# Side-chain substitutions in a minibinder for a CCCH zinc finger protein

A surface that mixes hydrocarbon with charge poses a chemical problem for a binder: covering the nonpolar groups can also strip water from the charged ones beside them. The site considered here, on a CCCH zinc finger protein from Lamiales, is such a surface, with leucines and aromatic rings interspersed among aspartates and glutamates. All structures and effects described below come from computation, and none has been measured by experiment.

Target sequence, possibly one domain of the protein: MLLQMNGNKEFDVPSLTLKESSGLELTHDDFHDLLDEALYESDDFRMYGYKVTRCPRRYRHNWMSCPFMHFGEKARRRDPRLYNYVGILCPDHKDGMCLRGDSCVFAHGAFEHWLHPDKYRTRMCNARAFCSRRVCFFAHSVQELRQETCYPWY

Starting binder sequence: MRRKKTKEERMEEVYQIALKLIGIIYAFVDLDNPEAVRAQRQAELAVIRRFIARARSEESRLYLEDMYDFLENLPEEDLVKLVRELQ

The two are predicted to dock like this:
Amino acid sequence: MLLQMNGNKEFDVPSLTLKESSGLELTHDDFHDLLDEALYESDDFRMYGYKVTRCPRRYRHNWMSCPFMHFGEKARRRDPRLYNYVGILCPDHKDGMCLRGDSCVFAHGAFEHWLHPDKYRTRMCNARAFCSRRVCFFAHSVQELRQETCYPWY
Amino acid sequence: MRRKKTKEERMEEVYQIALKLIGIIYAFVDLDNPEAVRAQRQAELAVIRRFIARARSEESRLYLEDMYDFLENLPEEDLVKLVRELQ
């Protein structure tokens, strides 16, 4: 199983393609709903997979509701395991543009910034248990709080 | 109309579905961090419990309950070993 690297290599997850026909009580739609819910609840998916992993779906669907990356999508994130950028918002990424592109060492946009493993859930969410955001950057309990990474040069 | 499946037939299908879920979801988890593995398992169990509560048929509910029991009772070392074999 390969995570995306510089250059948008195809993500190969052996269990993602379903060939089940009859014989299962859960339909293919039910399986995808369960999978999506489980992925959205996964901290590691949010940090490393959300809008990073190339979408494996072979059918037309709403990209805004999909947790996977589609080429040309503004919501695309660089994989923080493969690109050595820090959890600091890029000062030169104004209006969605930065001349350093994928080589930039700063985060581009709120999702690269707040889903970065150095920043994700390092602050409490004001809504706590009533938060309705599908992908929330913030902790909803003290148990979810993560230690923020401090950069000595910043 | 499908004939009613035995419990053994249902459990085999549950196992195959669970393998697919595990292989996809745990690809993003740091397997060398036991807290991350345990947190992920609890998140998945919570999701399955919500689907059990929303199940529209007894048969769907039975599948989901069997999946919950399988994932809840899978020893952590077996879970990690299984994920590494799927990668």

The starting design is an 87-residue minibinder with no reliably predicted position on the target. Each variant is made from the incumbent, the best design so far, and compared with it.

1. Once Phe28Tyr is made, the binder is predicted to bind the target far more tightly. With phenylalanine at this position in the first helix, the complex has no well-defined arrangement. Tyr28 lies against the target's Asp44, Phe45, Tyr48 and Gly49, hydrogen bonds to Thr53 and makes a backbone hydrogen bond to Arg81. Since the two side chains differ only by a hydroxyl, that group probably secures the ring through Thr53. This variant becomes the incumbent.

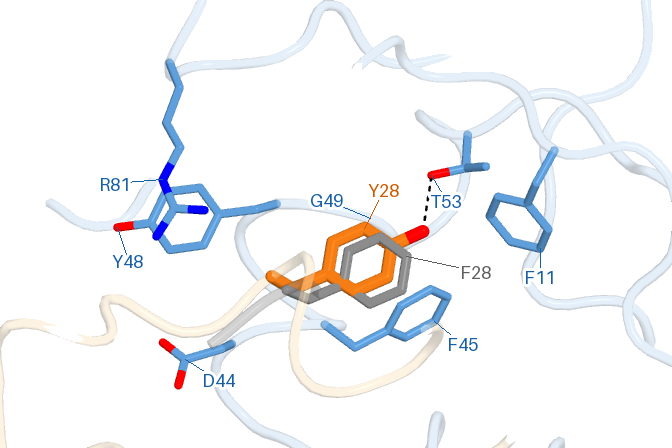
Phe28Tyr, with the old side chain in gray, the new one in orange and target residues, including Phe45, Tyr48, Thr53 and Arg81, in blue. The close-ups each come from a single predicted structure, whose polar contacts are dashed; the text counts only contacts that most of the models share.

2. Consider Tyr28Gln. Relative to the incumbent, predicted affinity is sharply lowered, and the binder no longer has a dependable placement. Glutamine can form hydrogen bonds, but it lacks the broad ring that rests against the target's Phe45 and Tyr48, which suggests that polarity alone is insufficient. Tyr28 is retained.

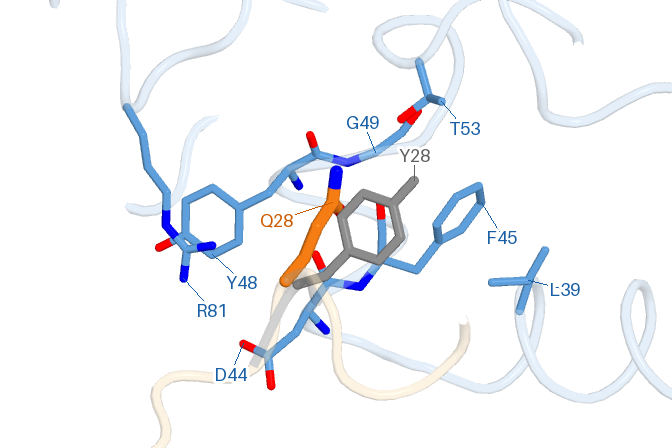
Tyr28Gln superimposed on the earlier design's pose, with the target's Phe45, Tyr48 and Thr53.

3. When Ala27Asp is introduced, modelled binding declines steeply. Ala27, in the first helix, only grazes the target's Met5, yet with aspartate the complex cannot be placed with confidence. That slight contact hardly explains the loss, although a carboxylate next to Tyr28 may be unwelcome near an acidic surface. Alanine stays.

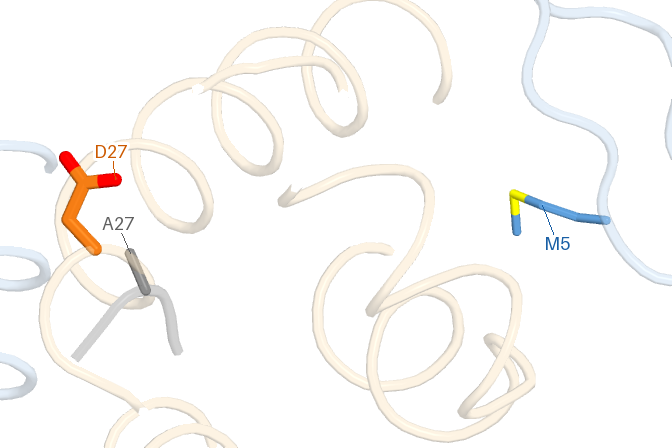
Ala27Asp beside the target's Met5.

4. With Ile17Leu in place, the binder is expected to hold the target more tightly. Both isomers pack from the first helix against the target's Leu26 and Phe31. Elsewhere, binder Lys20, Ile24 and Met67 lose contacts with target Leu16, Phe11 and Leu34, respectively, so the contacts offer no evident reason for the gain. Leucine may fit the nonpolar patch better, or its greater helix propensity may help. The variant becomes the incumbent.

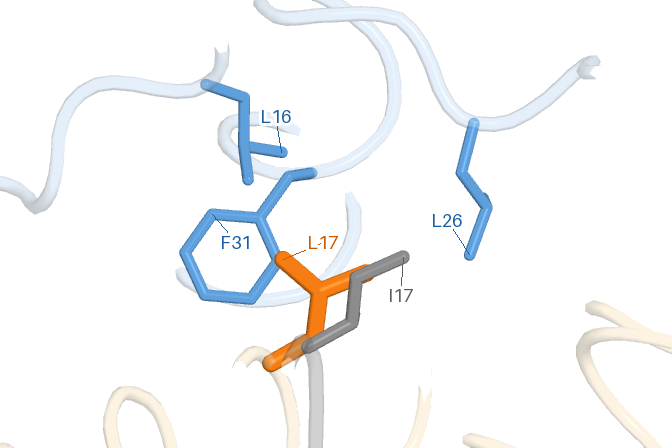
Ile17Leu with the target's Leu16, Leu26 and Phe31.

5. Consider next Ile24Thr, which leaves predicted affinity essentially unchanged. Binder Ile24, also in the first helix, rests on the target's Leu35, and threonine keeps this contact while adding Leu39. The position appears to tolerate a smaller, partly polar side chain that is still beta-branched. In the absence of a gain, the incumbent keeps isoleucine.

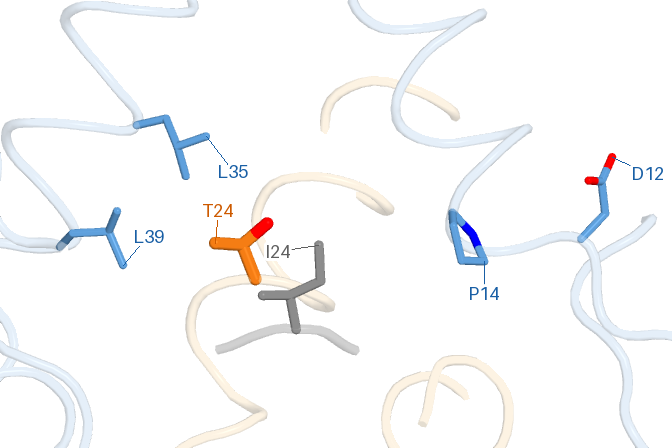
Ile24Thr with the target's Leu35 and Leu39.

6. When Lys4Pro is introduced, computed binding holds steady. The position lies in a loop near the binder's amino terminus, and neither residue touches the target persistently. Removing the charge and restricting the backbone here seem to matter little, and the substitution is not carried forward.

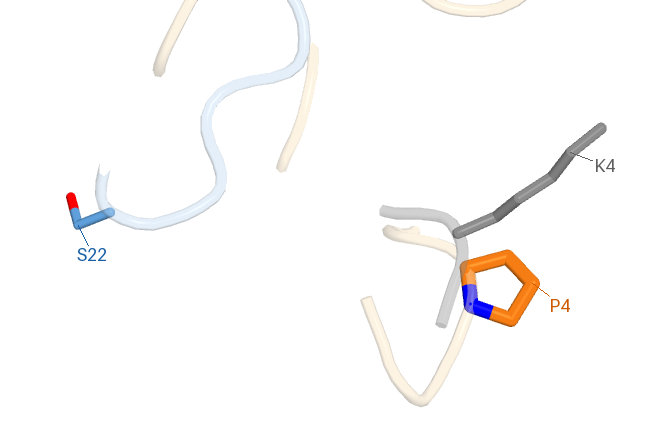
Lys4Pro and the target's Ser22.

7. Once Tyr28Asn is made, the binder is predicted to bind far more loosely, with no trustworthy pose. Asparagine is probably too short to cover the target's Phe45 and Tyr48 while reaching Thr53, as tyrosine does. Like glutamine, it offers an amide where an aromatic surface seems to be needed. The incumbent stands.

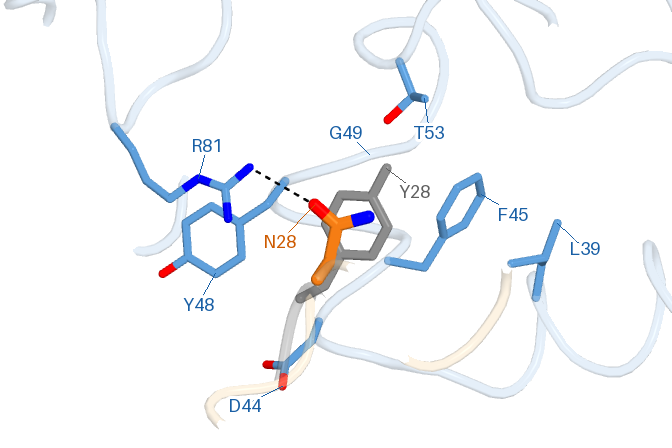
Tyr28Asn with the target's Phe45, Tyr48, Thr53 and Arg81.

8. In the case of Ser60Tyr, expected affinity is neither raised nor lowered. Ser60, in the binder's third helix, makes only glancing contact with the target's Glu25. Tyrosine reaches the target's Asp30, but binder Leu64 loses its contact with target Leu26. The new contact may simply offset the lost one, and serine is kept.

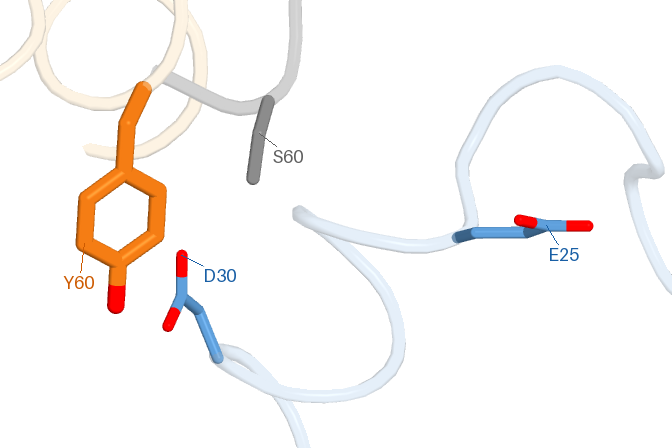
Ser60Tyr with the target's Glu25 and Asp30.

9. When Val47Met is introduced, predicted binding falls markedly. From the binder's second helix, Val47 sits against the target's Glu37, Ala38 and Glu41, whereas the methionine variant finds no convincing placement. A compact valine lets two helices approach closely over a small alanine, and the longer side chain plausibly holds them apart. Valine remains.

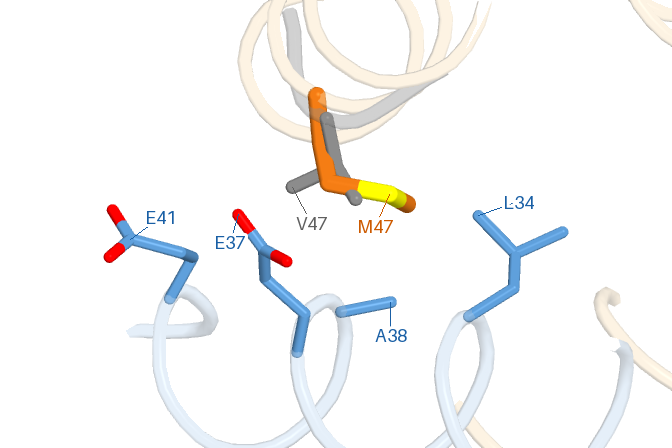
Val47Met laid onto the earlier design's pose, with the target's Leu34, Glu37, Ala38 and Glu41.

10. With Phe51Tyr, the modelled binder holds the target more loosely. Phe51, in the second helix, lies over the target's Asp33, Leu34 and Glu37. Tyrosine preserves these contacts and adds hydrogen bonds to the Asp33 backbone and to Glu37, while binder Leu21 gains contact with target Leu34. The added contacts do not account for a decline. One possibility is that the new bonds fail to repay the cost of removing water from the hydroxyl and its partners. Phenylalanine is retained.

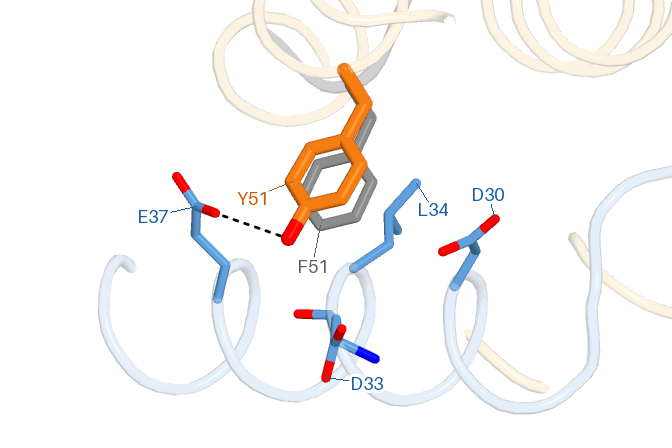
Phe51Tyr with the target's Asp33, Leu34 and Glu37.

11. Consider Val29His, for which computed affinity is greatly lowered. Both residues touch the target's Asp44 from the loop after the binder's first helix, but with histidine the binder shifts, and its Tyr63 leaves the target's Leu26. The bulkier imidazole may be accommodated only by moving the whole binder, which would explain an effect so far from the substitution. The incumbent is unchanged.

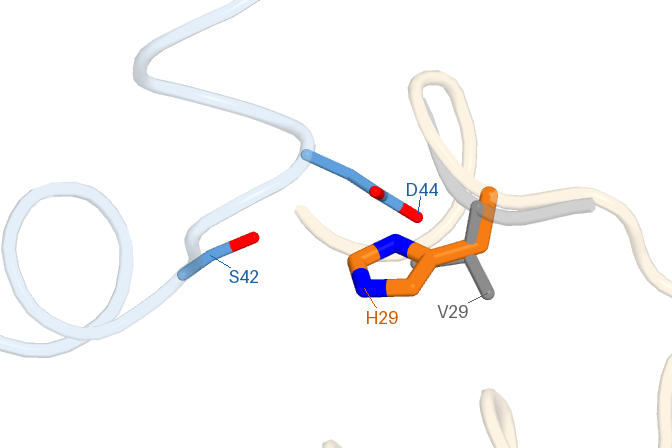
Val29His with the target's Ser42 and Asp44.

12. When Tyr28Asp is introduced, modelled binding deteriorates severely and the binder's position becomes uncertain. Aspartate removes the ring that covers the target's Phe45 and Tyr48 and would put a negative charge near Asp44. Because the neutral amides also fare badly, loss of the tyrosine's packing and reach may be explanation enough. Tyr28 stays.

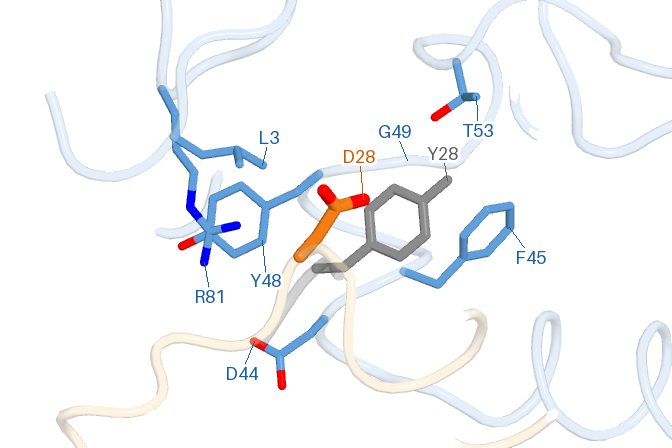
Tyr28Asp overlaid on the earlier design's pose, with the target's Asp44, Phe45, Tyr48 and Thr53.

13. Once Leu21Asp is made, the binder is expected to bind much more weakly. Leu21 extends from the first helix onto the target's Phe31 and Leu35, and without it no reliable complex emerges. These nonpolar partners cannot replace the water around a carboxylate, so the likely penalty is both lost packing and the cost of burying a charge. Leucine is kept.

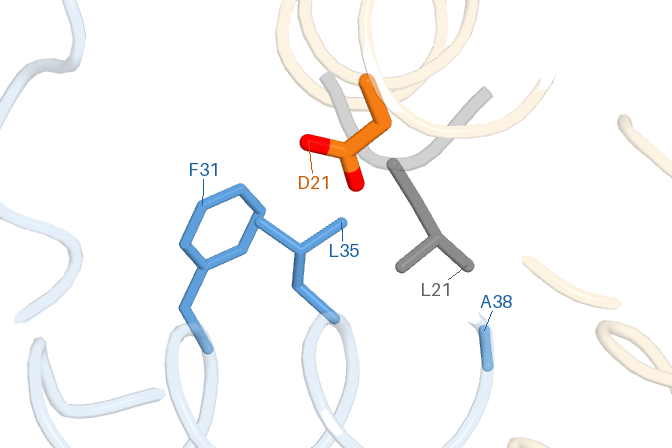
Leu21Asp with the target's Phe31, Leu35 and Ala38.

14. Consider Asp30Gly, which lowers predicted affinity substantially and leaves the pose unresolved. The binder's Asp30, in the loop after the first helix, only brushes the target's Arg81, too little to explain the result directly. Glycine may loosen the backbone that presents Tyr28, or remove a weak attraction to the arginine. The incumbent keeps aspartate.

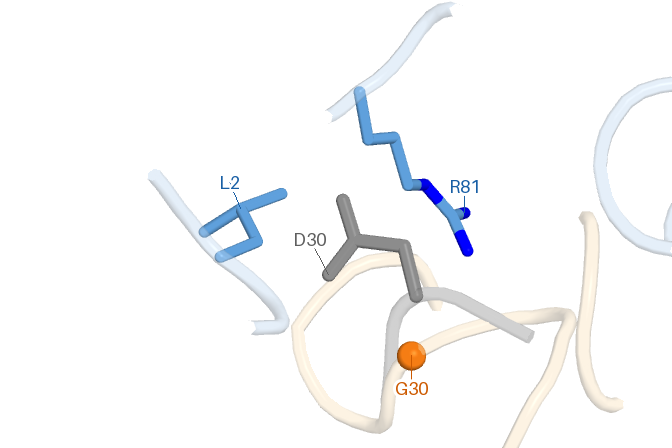
Asp30Gly placed on the earlier design's pose, with the target's Leu2 and Arg81.

15. When Glu44Thr is introduced, computed binding improves. Neither residue at this position in the binder's second helix makes lasting contact with the target, and binder Ile25 and Tyr63 lose contacts with target Leu35 and Leu24, respectively. The contacts therefore leave the gain unexplained, though one less negative charge could ease long-range repulsion from the acidic site. This variant becomes the incumbent.

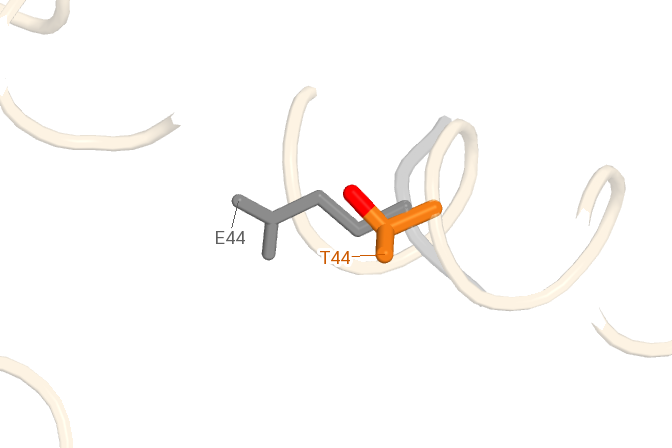
Glu44Thr, with no target residue close enough to be drawn.

16. With Tyr28Met, the binder is predicted to bind far more loosely. Methionine still meets the target's Asp44, Phe45 and Tyr48, but the Gly49 contact and the hydrogen bonds to Thr53 and Arg81 disappear. Binder Ile25 regains target Leu35 and binder Arg50 forms a salt bridge with target Glu41, without making up the difference. Together with phenylalanine and the polar replacements, this suggests that the position needs both ring and hydroxyl. Tyrosine is retained.

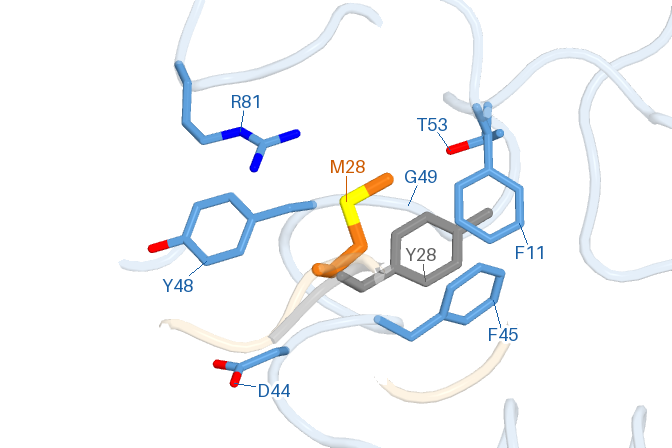
Tyr28Met with the target's Asp44, Phe45, Tyr48, Gly49 and Thr53.

17. Consider Lys5Arg. Relative to the incumbent, predicted affinity is about the same. In the binder's amino-terminal loop, Lys5 hydrogen bonds to the backbone of the target's Gly23, whereas arginine bonds to the backbone of Ser22 and rests against that residue. One backbone interaction appears to serve as well as the other, and lysine stays.

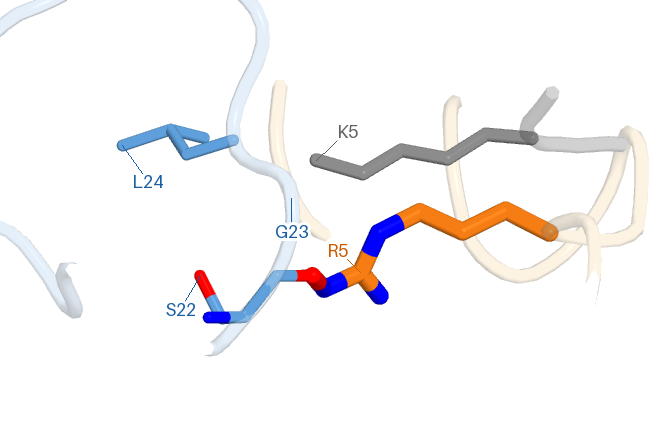
Lys5Arg, with the old binder laid onto the new pose, beside the target's Ser22, Gly23 and Leu24.

The best design overall is Ile17Leu/Phe28Tyr/Glu44Thr, which has a confidently modelled interface and is predicted to bind far better than the starting design.

Final binder sequence: MRRKKTKEERMEEVYQLALKLIGIIYAYVDLDNPEAVRAQRQATLAVIRRFIARARSEESRLYLEDMYDFLENLPEEDLVKLVRELQ

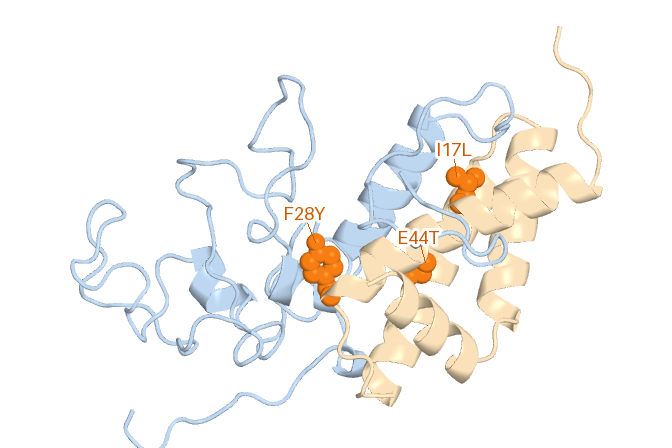
The final complex, with the target in pale blue, the binder in pale orange and the side chains of Ile17Leu/Phe28Tyr/Glu44Thr as orange spheres.

For this target, the predictions favor above all a tyrosine at binder position 28, with its ring against the target's Phe45 and Tyr48 and its hydroxyl within reach of Thr53. They also favor nonpolar side chains along the first helix, with leucines at positions 17 and 21 covering the target's Leu18, Leu26, Phe31 and Leu35. On the second helix, a compact valine at 47 suits the target's Ala38, and phenylalanine is preferred to tyrosine at 51, over Leu34. In the final model, binder Arg50 and Arg54 form salt bridges with the target's Glu37, and binder Leu64 and Met67 extend the nonpolar contact, although none of these four is tested by substitution.

The predictions disfavor aspartate at binder positions 21, 27 and 28, the larger methionine at 47 or histidine at 29, and glycine at 30. Threonine is preferred to glutamate at 44 despite making no steady contact, while positions 4, 5, 24 and 60 tolerate the single replacements tried. An additional hydrogen bond is no assurance of a gain: the hydroxyl that greatly improves predicted binding at position 28 weakens it at position 51.